The target was Darcynin 1, from Pseudomonadota.

Target sequence: MNLMHKFTIFMLLTATPAWLRLSRPERNRIAGETLTGALAGLDVTHQHFDAEAFCGVCSDVAVFETDDLGAYYCVIERLRDTAIFREPYFEVVQIIPAIGDGFRQFEDREAPYAA

Starting nanobody, numbered sequentially along the chain: QVQLQESGGGLVQPGGSLRLSCAASGSGFELRAFGWYRQAPGKQREQVATITSLLTTDYADSVKGRFTISRDNAKNTVYLQMNSLKPEDTAVYYCNALTWEPYKPLTRSWGQGTQVTVSS

Computed backbone of the complex, before any changes:
């Protein structure tokens, strides 16, 4: 059985004062333009979470999922050239790549050979 | 939410041209990114062309110089101009939209497809 690794990449972000001074319509326009542009034609999913109320480390968490880290790399290169990171409106605090249930998947692969 | 309807497919001779249209419903057309994809029998669906809300385009190597993607925000329509068509361009062509909304995951929507056949 061939298991494809699905990577979940957590990007911890902090909004800058420049972002916070924008109106909500401006924030929505910039986010829509940058994210749809960055992910166009690439097999990468994206979801965003507010963290400001819960976390002293970051204000936002962007979560990307893919089985193709090359596609993820392209998303990041595209995002680097957007207003999000050039102004900047957000700064990256940390990037945490992970595989869901990686040890369980490893054990499942080993189990066919165990007696 | 977003509904996509392709049209303009048909039978054409090698070397001919077709123009595909994708009409999109719903608000927010200007902020969406769109793409054309195709699937030939027995093959996986492949990207043909994409266009962003800022009019940046990208093309598969196999269609560069022959196909042109464009969008008309006033008509909520995306186009694929296909010139110098070859038999290997025969496929069902699908329109795709990427939609971002606040507080929701980025979503992908697909049309039902339109058949393009290039044959003598």
């Amino acid at each position: 059985m061939n298991l494809m690794h699905k990577f979940t990449i957590f990007m911890l972000l902090t909004a800058t004062p420049a972002w916070l001074r924008l109106s909500r319509p401006e924030r929505n326009r910039i986010a829509g333009e940058t994210l749809t542009g960055a992910l166009a034609g690439l097999d990468v999913t994206h979801q965003h979470f507010d963290a400001e109320a819960f976390c002293g480390v970051c204000s936002d968490v962007a979560v990307f999922e893919t089985d193709d880290l090359g596609a993820y790399y392209c998303v990041i290169e595209r995002l680097r050239d957007t207003a999000i990171f050039r102004e900047p409106y957000f700064e990256v605090v940390q990037i945490i790549p992970a595989i869901g249930d990686g040890f369980r998947q490893f054990e499942d692969r080993e189990a066919p050979y165990a007696a | 939410q977003v509904q996509l309807q392709e049209s303009g497919g048909g039978l054409v001779q090698p070397g001919g041209s077709l123009r595909l249209s994708c009409a999109a419903s719903g608000s927010g057309f200007e902020l969406r990114a769109f793409g054309w994809y195709r699937q030939a029998p027995g093959k996986q669906r492949e990207q043909v062309a994409t266009i962003t809300s800022l009019l940046t385009t990208d093309y598969a190597d196999s269609v560069k110089g022959r196909f042109t993607i464009s969008r008309d925000n006033a008509k909520n329509t995306v186009y694929l101009q296909m010139n110098s068509l070859k038999p290997e361009d025969t496929a069902v062509y699908y329109c795709n939209a990427l939609t971002w909304e606040p507080y929701k995951p980025l979503t992908r929507s697909w049309g039902q497809g339109t058949q393009v056949t290039v044959s003598s």

Every structure and every effect on binding described here was a computer's prediction of the interface, and none was measured.

## Round 1: positions 53 and 108

We began with S53D+R108Q, and the modelled interaction got much weaker. The binder's Arg108, in CDR3, had hydrogen-bonded to the backbone of target Leu42 and Val44, while Ser53 in CDR2 grazed target Glu33 and Thr36. The variant had no reliable placement. Glutamine may have been too short to reach that backbone, or aspartate may have been repelled by Glu33.

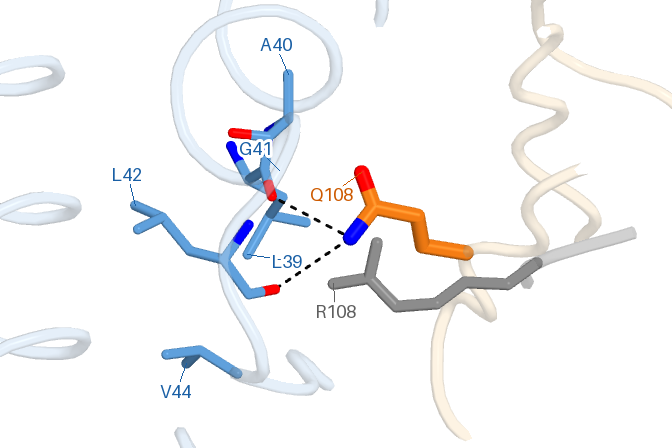
R108Q beside target Leu39, Leu42 and Val44, with the old side chain gray, the new one orange and target residues blue. Here and below, any dashes link polar atoms that lie close in one sampled model; the discussion ignores those that don't recur across predictions.

## Round 2: positions 33 and 100

A33S+W100T was predicted to be severely damaging. The binder's Trp100 had lain across target Asn28, Ala31, Gly32 and Leu35, and its Ala33 against target Thr36. No dependable pose remained. Small helix residues leave room for a broad ring, and threonine probably could not cover that surface.

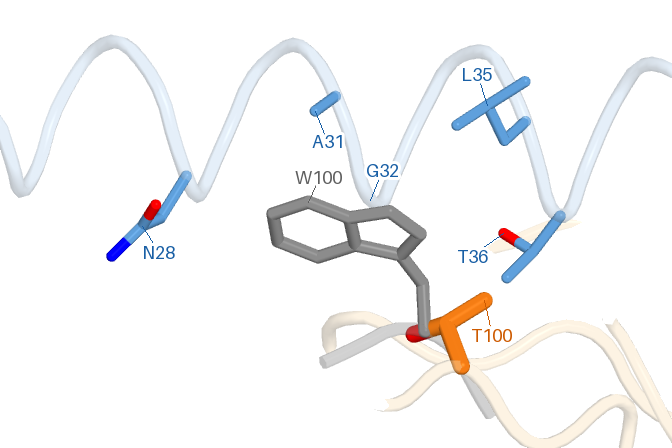
W100T near target Asn28, Ala31, Gly32 and Leu35, with the variant overlaid on the earlier pose.

## Round 3: CDR2 and CDR3

With S53G+L55G+W100Y+Y103F, the modelled interface deteriorated sharply. Tyrosine offered a smaller ring than the binder's Trp100, and phenylalanine lacked the hydroxyl with which Tyr103 could hydrogen-bond to target Arg24. The glycines may also have loosened CDR2. Without a trustworthy pose, these possibilities could not be separated.

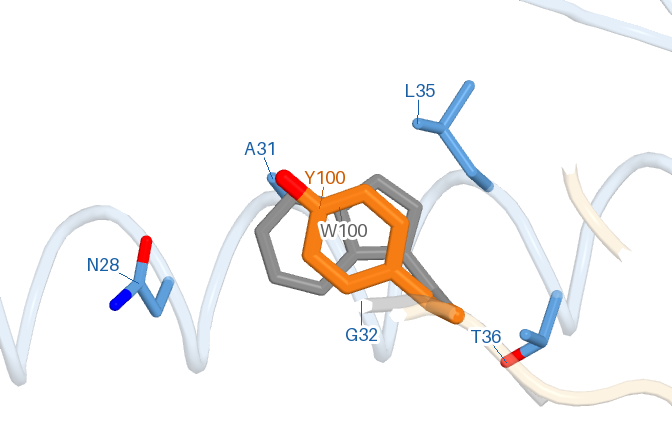
W100Y with target Asn28, Ala31, Gly32, Leu35 and Thr36.

## Round 4: all three loops

Next came R32W+S53G+L98I+P102N, and the modelled interaction got stronger. The binder's Ile98 packed against target Thr36 and Leu39, as leucine had, and Asn102 kept proline's contact with target Asn28. Trp32 only brushed the target, and Gly53 had no lasting contact.

The gains appeared elsewhere: binder Trp100 hydrogen-bonded to target Asn28, and Leu106 packed against target His46. Perhaps CDR3 had settled differently, though no single replacement could take the credit. All four were carried forward.

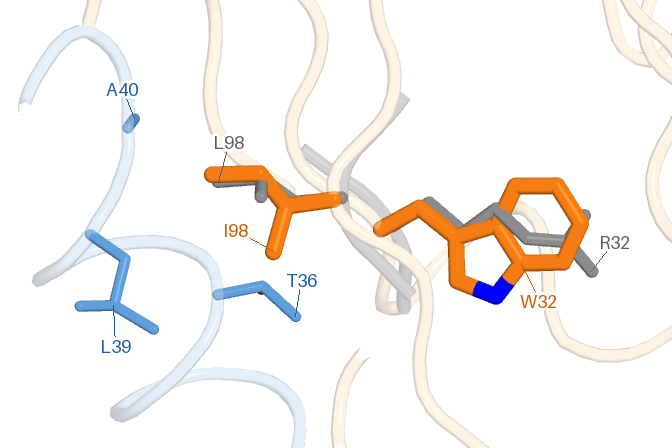
L98I and R32W near target Thr36, Leu39 and Ala40.

## Round 5: CDR1 and CDR3

Against this new baseline, L31V+T99A+N102K+L106A made the modelled interaction far weaker. The binder's Val31 retained leucine's contacts, and Ala99 remained marginal. But Ala106 gave up leucine's packing on target Leu35 and His46, making just a backbone hydrogen bond with His46. Lys102 scarcely reached target Asn28, and Trp100 lost its bond to that residue. New contacts from binder Tyr103 to target Gln47 and Asp50 apparently did not compensate.

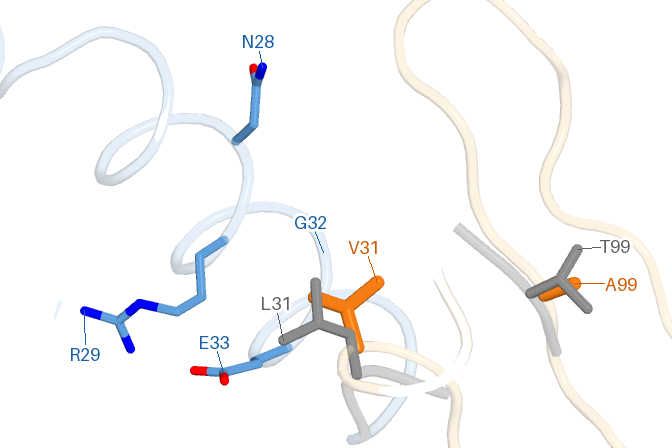
L31V and T99A with target Asn28, Arg29, Gly32 and Glu33.

## Round 6: positions 50, 52, 98 and 106

The modelled interface deteriorated badly with T50S+T52I+I98F+L106T, and no convincing pose emerged. The binder's Thr52 had sat against target Gly37, and Ile98 against Thr36 and Leu39, so larger side chains may have crowded the helix. Threonine at 106 also offered target Leu35 less hydrophobic surface than leucine had.

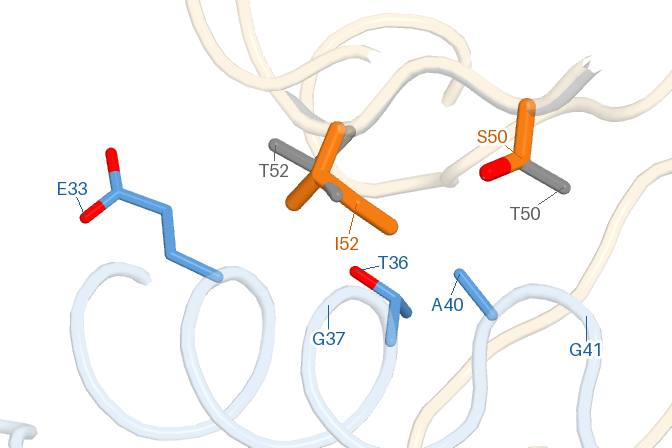
T52I and T50S near target Thr36, Gly37, Ala40 and Gly41, with the variant overlaid on the earlier pose.

## Round 7: positions 28, 54, 103 and 104

G28D+L54A+Y103N+K104G was predicted to be advantageous. In the best design so far, the binder's Gly28 and Tyr103 had no consistent target contact. Now Asp28 hydrogen-bonded to target Asn28, while Asn103 packed against the same residue and made a backbone hydrogen bond with it. An asparagine amide can both donate and accept hydrogen bonds, which plausibly let CDR1 and CDR3 converge there.

Binder Ala54 largely withdrew from target Glu33, Leu31 exchanged Glu33 for Gly32, and position 104 stayed clear of the target. The whole set was kept.

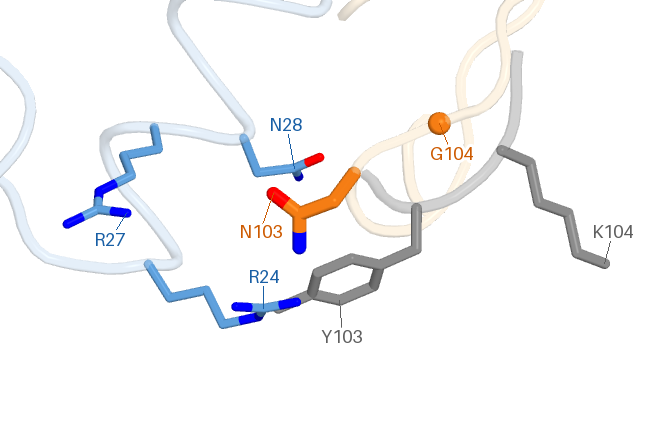
Y103N and K104G near target Arg24, Arg27 and Asn28, with the old binder overlaid on the new pose.

## Round 8: positions 34 and 107

With F34L+T107R, the modelled interface improved. Neither binder position, in CDR1 and CDR3 respectively, made steady contact with the target before or after, so the contacts did not explain the result. An indirect effect on loop shape was possible. Both replacements joined the best design so far.

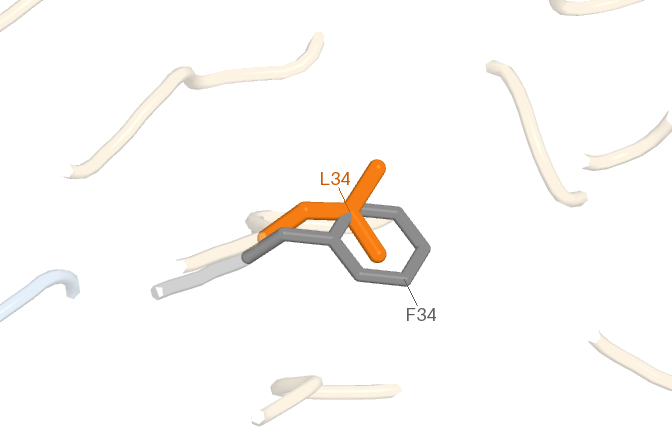
F34L, with no target residue near enough to be drawn.

## Round 9: position 55 and CDR3

L55G+W100Y+N102P+N103Y weakened the modelled interaction. The binder's Tyr100 still covered target Asn28, Ala31 and Gly32, but lacked tryptophan's hydrogen bond to Asn28 and its reach to Leu35. Tyr103 left Asn28 and merely skimmed target Arg24, and binder Asp28 lost its hydrogen bond too. Pro102 packed on Asn28, while Gly55 stayed out of contact. The loss of polar contacts around target Asn28 seemed the likeliest explanation.

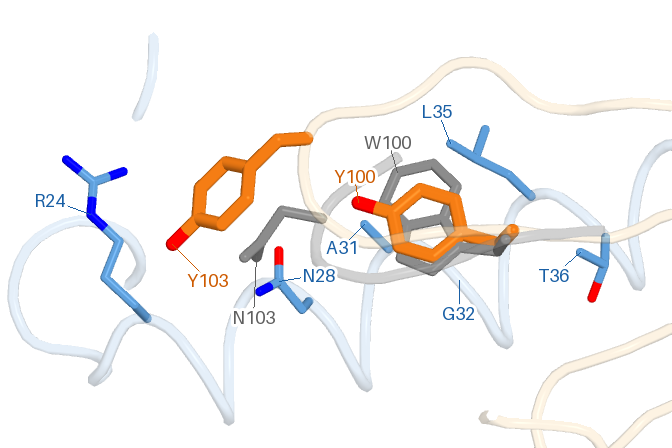
W100Y and N103Y with target Arg24, Asn28, Ala31, Gly32 and Leu35.

## Round 10: positions 32, 53, 103 and 108

For W32T+G53D+N103Q+R108K, the predicted damage was large, and the binder could not be placed with confidence. Lysine preserved the charge of its Arg108 but lacked the branched guanidinium suited to bridging the backbone of target Leu42 and Val44. Aspartate at 53 again brought an acid near target Glu33, and glutamine lengthened the side chain beside target Asn28. Any of these could have contributed.

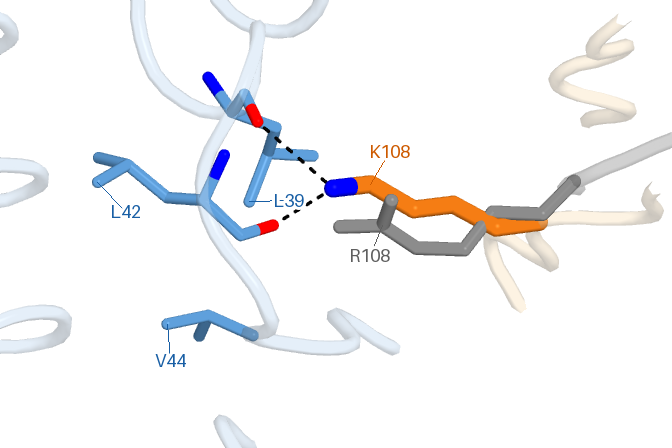
R108K beside target Leu39, Leu42 and Val44.

## Round 11: positions 50 and 102

After T50S+N102T, the modelled interaction got weaker. The binder's Ser50 lost a faint contact with target Gly41, which binder Gln47 now packed against. Thr102 touched target Asn28 as lightly as asparagine had. However, Asp28 lost its hydrogen bond to that residue, and Leu31 and Asn103 stopped packing on it. This suggested that peripheral positions helped to align their neighbours.

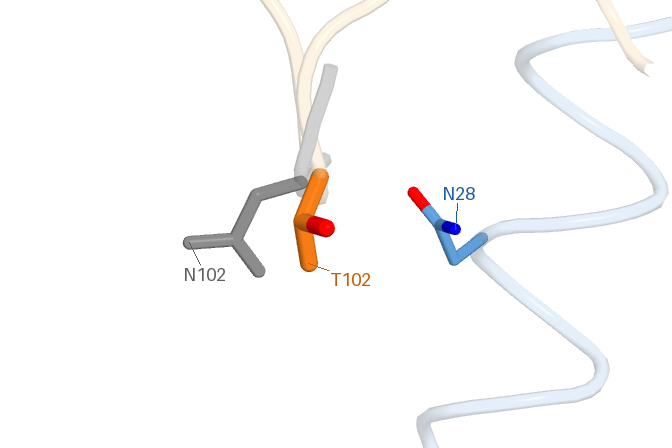
N102T next to target Asn28.

## Round 12: positions 50 and 98

T50A+I98H was predicted to be highly damaging. The binder's Ala50 lost touch with target Gly41. His98 kept the packing on target Thr36 and Leu39, added Ala40, and hydrogen-bonded to the Leu39 backbone. Meanwhile, binder Arg108 abandoned the backbone of target Leu42 and Val44 for a salt bridge with Asp43. The polar ring may have displaced the arginine, with an exposed salt bridge proving a poor substitute.

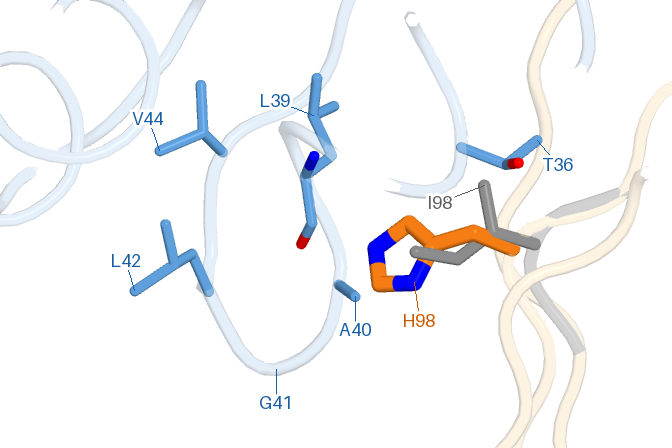
I98H among target Thr36, Leu39, Ala40, Leu42 and Val44.

## Round 13: positions 31 and 99

The modelled interaction became much weaker with L31G+T99A. The binder's Gly31 kept the backbone hydrogen bond to target Thr36 but lost leucine's packing on Asn28, Arg29 and Gly32. Binder Asp28, Trp100 and Asn103 all lost their hydrogen bonds to target Asn28, although Arg108 gained one to the Leu39 backbone. Leucine may have braced this region, but T99A, which changed no contact of its own, was never tried alone.

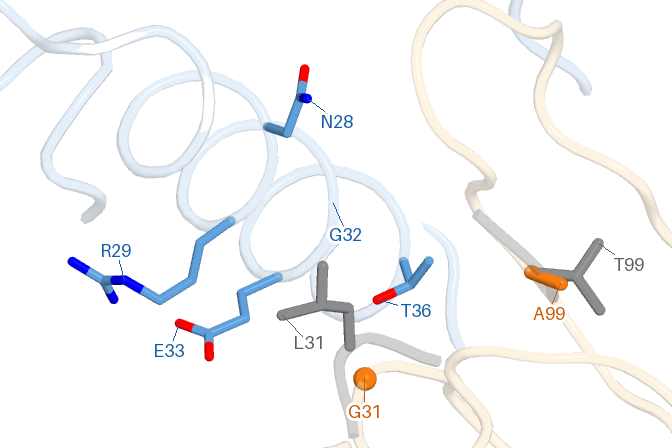
L31G and T99A with target Asn28, Arg29, Gly32 and Thr36.

## Round 14: positions 28 and 52

D28N+T52L brought a steep deterioration in the modelled interface, leaving no credible pose. At binder position 28, asparagine removed the charge from a hydrogen-bond partner of target Asn28. At 52, leucine added bulk opposite target Gly37. As with isoleucine in round 6, crowding against the helix was a reasonable suspicion.

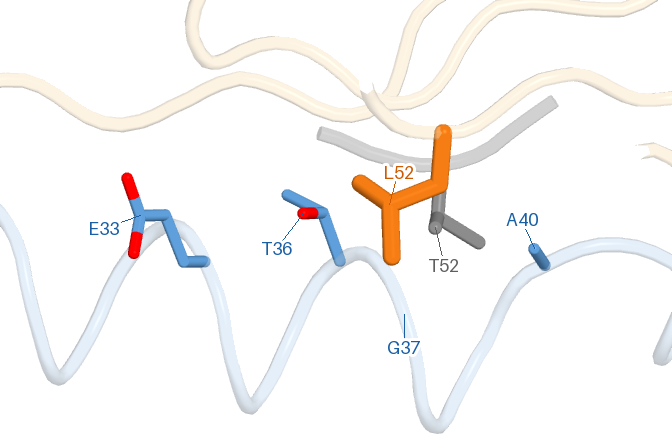
T52L facing target Glu33, Thr36, Gly37 and Ala40.

## Round 15: positions 31 and 98

With L31F+I98S, the modelled interaction got far weaker, and the binder's placement became uncertain. Phenylalanine may have been too bulky for the space its Leu31 filled beside target Arg29 and Gly32. Serine, small and polar, was unlikely to reproduce the packing of Ile98 on target Thr36 and Leu39.

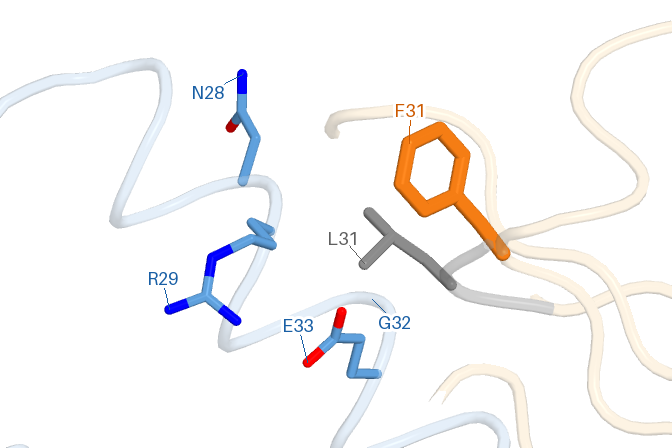
L31F with target Asn28, Arg29, Gly32 and Glu33.

## Round 16: positions 53, 98, 100 and 106

G53N+I98L+W100T+L106R was predicted to do heavy damage, and gave no reliable pose. The binder's Leu106 had rested on target Leu35, Thr36 and Leu39, a largely hydrophobic patch ill suited to arginine's charge. Threonine again removed the ring at 100. Leucine at 98 seemed a less likely cause, since the starting design had accommodated it.

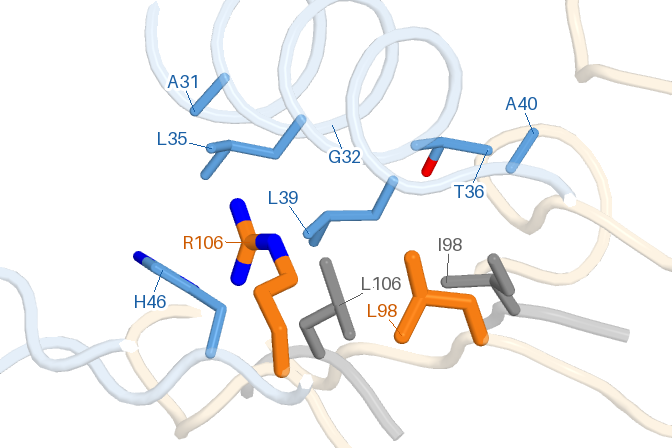
L106R and I98L near target Leu35, Thr36, Leu39 and His46.

## Round 17: positions 98 and 100

Under I98F+W100Y, the modelled interface deteriorated greatly, with no dependable placement. Tyrosine at binder position 100 had allowed a pose in round 9, whereas phenylalanine at 98 had also accompanied the loss of one in round 6. That pointed tentatively to crowding near target Thr36 and Leu39, perhaps compounded by losing tryptophan's contacts.

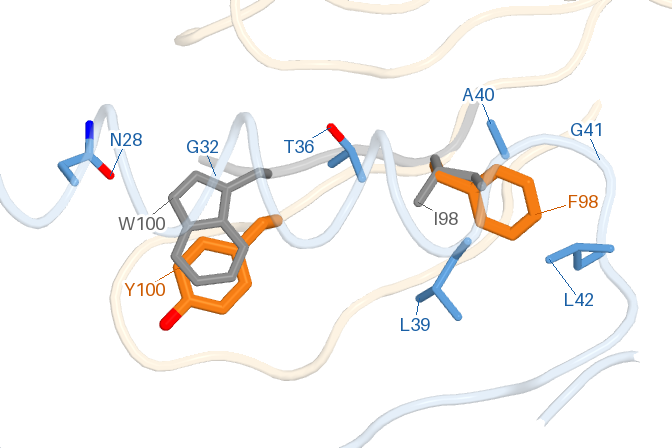
W100Y and I98F near target Asn28, Gly32, Thr36 and Leu39, with the variant overlaid on the earlier pose.

## The design and its target

The best design overall came from round 8 and combined the replacements of rounds 4, 7 and 8. Its interface was confidently modelled, and its predicted interaction was much stronger than the starting nanobody's.

Final sequence: QVQLQESGGGLVQPGGSLRLSCAASGSDFELWALGWYRQAPGKQREQVATITGALTTDYADSVKGRFTISRDNAKNTVYLQMNSLKPEDTAVYYCNAITWENNGPLRRSWGQGTQVTVSS

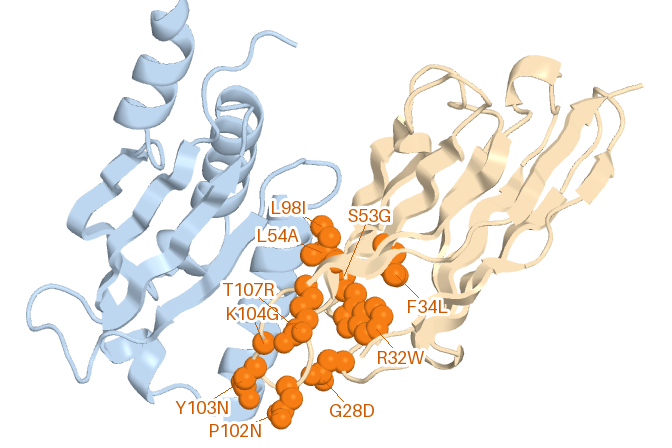
The final complex, with the target pale blue, the binder pale orange and side chains that differ from the start as orange spheres.

So what did this target want? Because replacements always came in groups, each preference remained an inference. The predictions favored a binder that covered the helical surface from target Asn28 to Leu39 with close-fitting side chains. Binder Leu31 packed by Arg29 and Gly32 while its backbone bonded to Thr36, and the broad ring of Trp100 covered Ala31, Gly32 and Leu35. The aliphatic Ile98 and Leu106 met Thr36 and Leu39, and the small Ala33 and Thr52 fitted against Thr36 and Gly37, respectively.

They also favored polar anchors at either end: binder Asp28, Trp100 and Asn103 hydrogen-bonding to target Asn28, and Arg108 holding the backbone of target Leu42 and Val44. They argued against shrinking binder positions 31, 100 or 106, putting bulk at 31 or 52, placing rings or polar groups at 98, adding charge at 106, setting an acid at 53, or exchanging Arg108, even for lysine.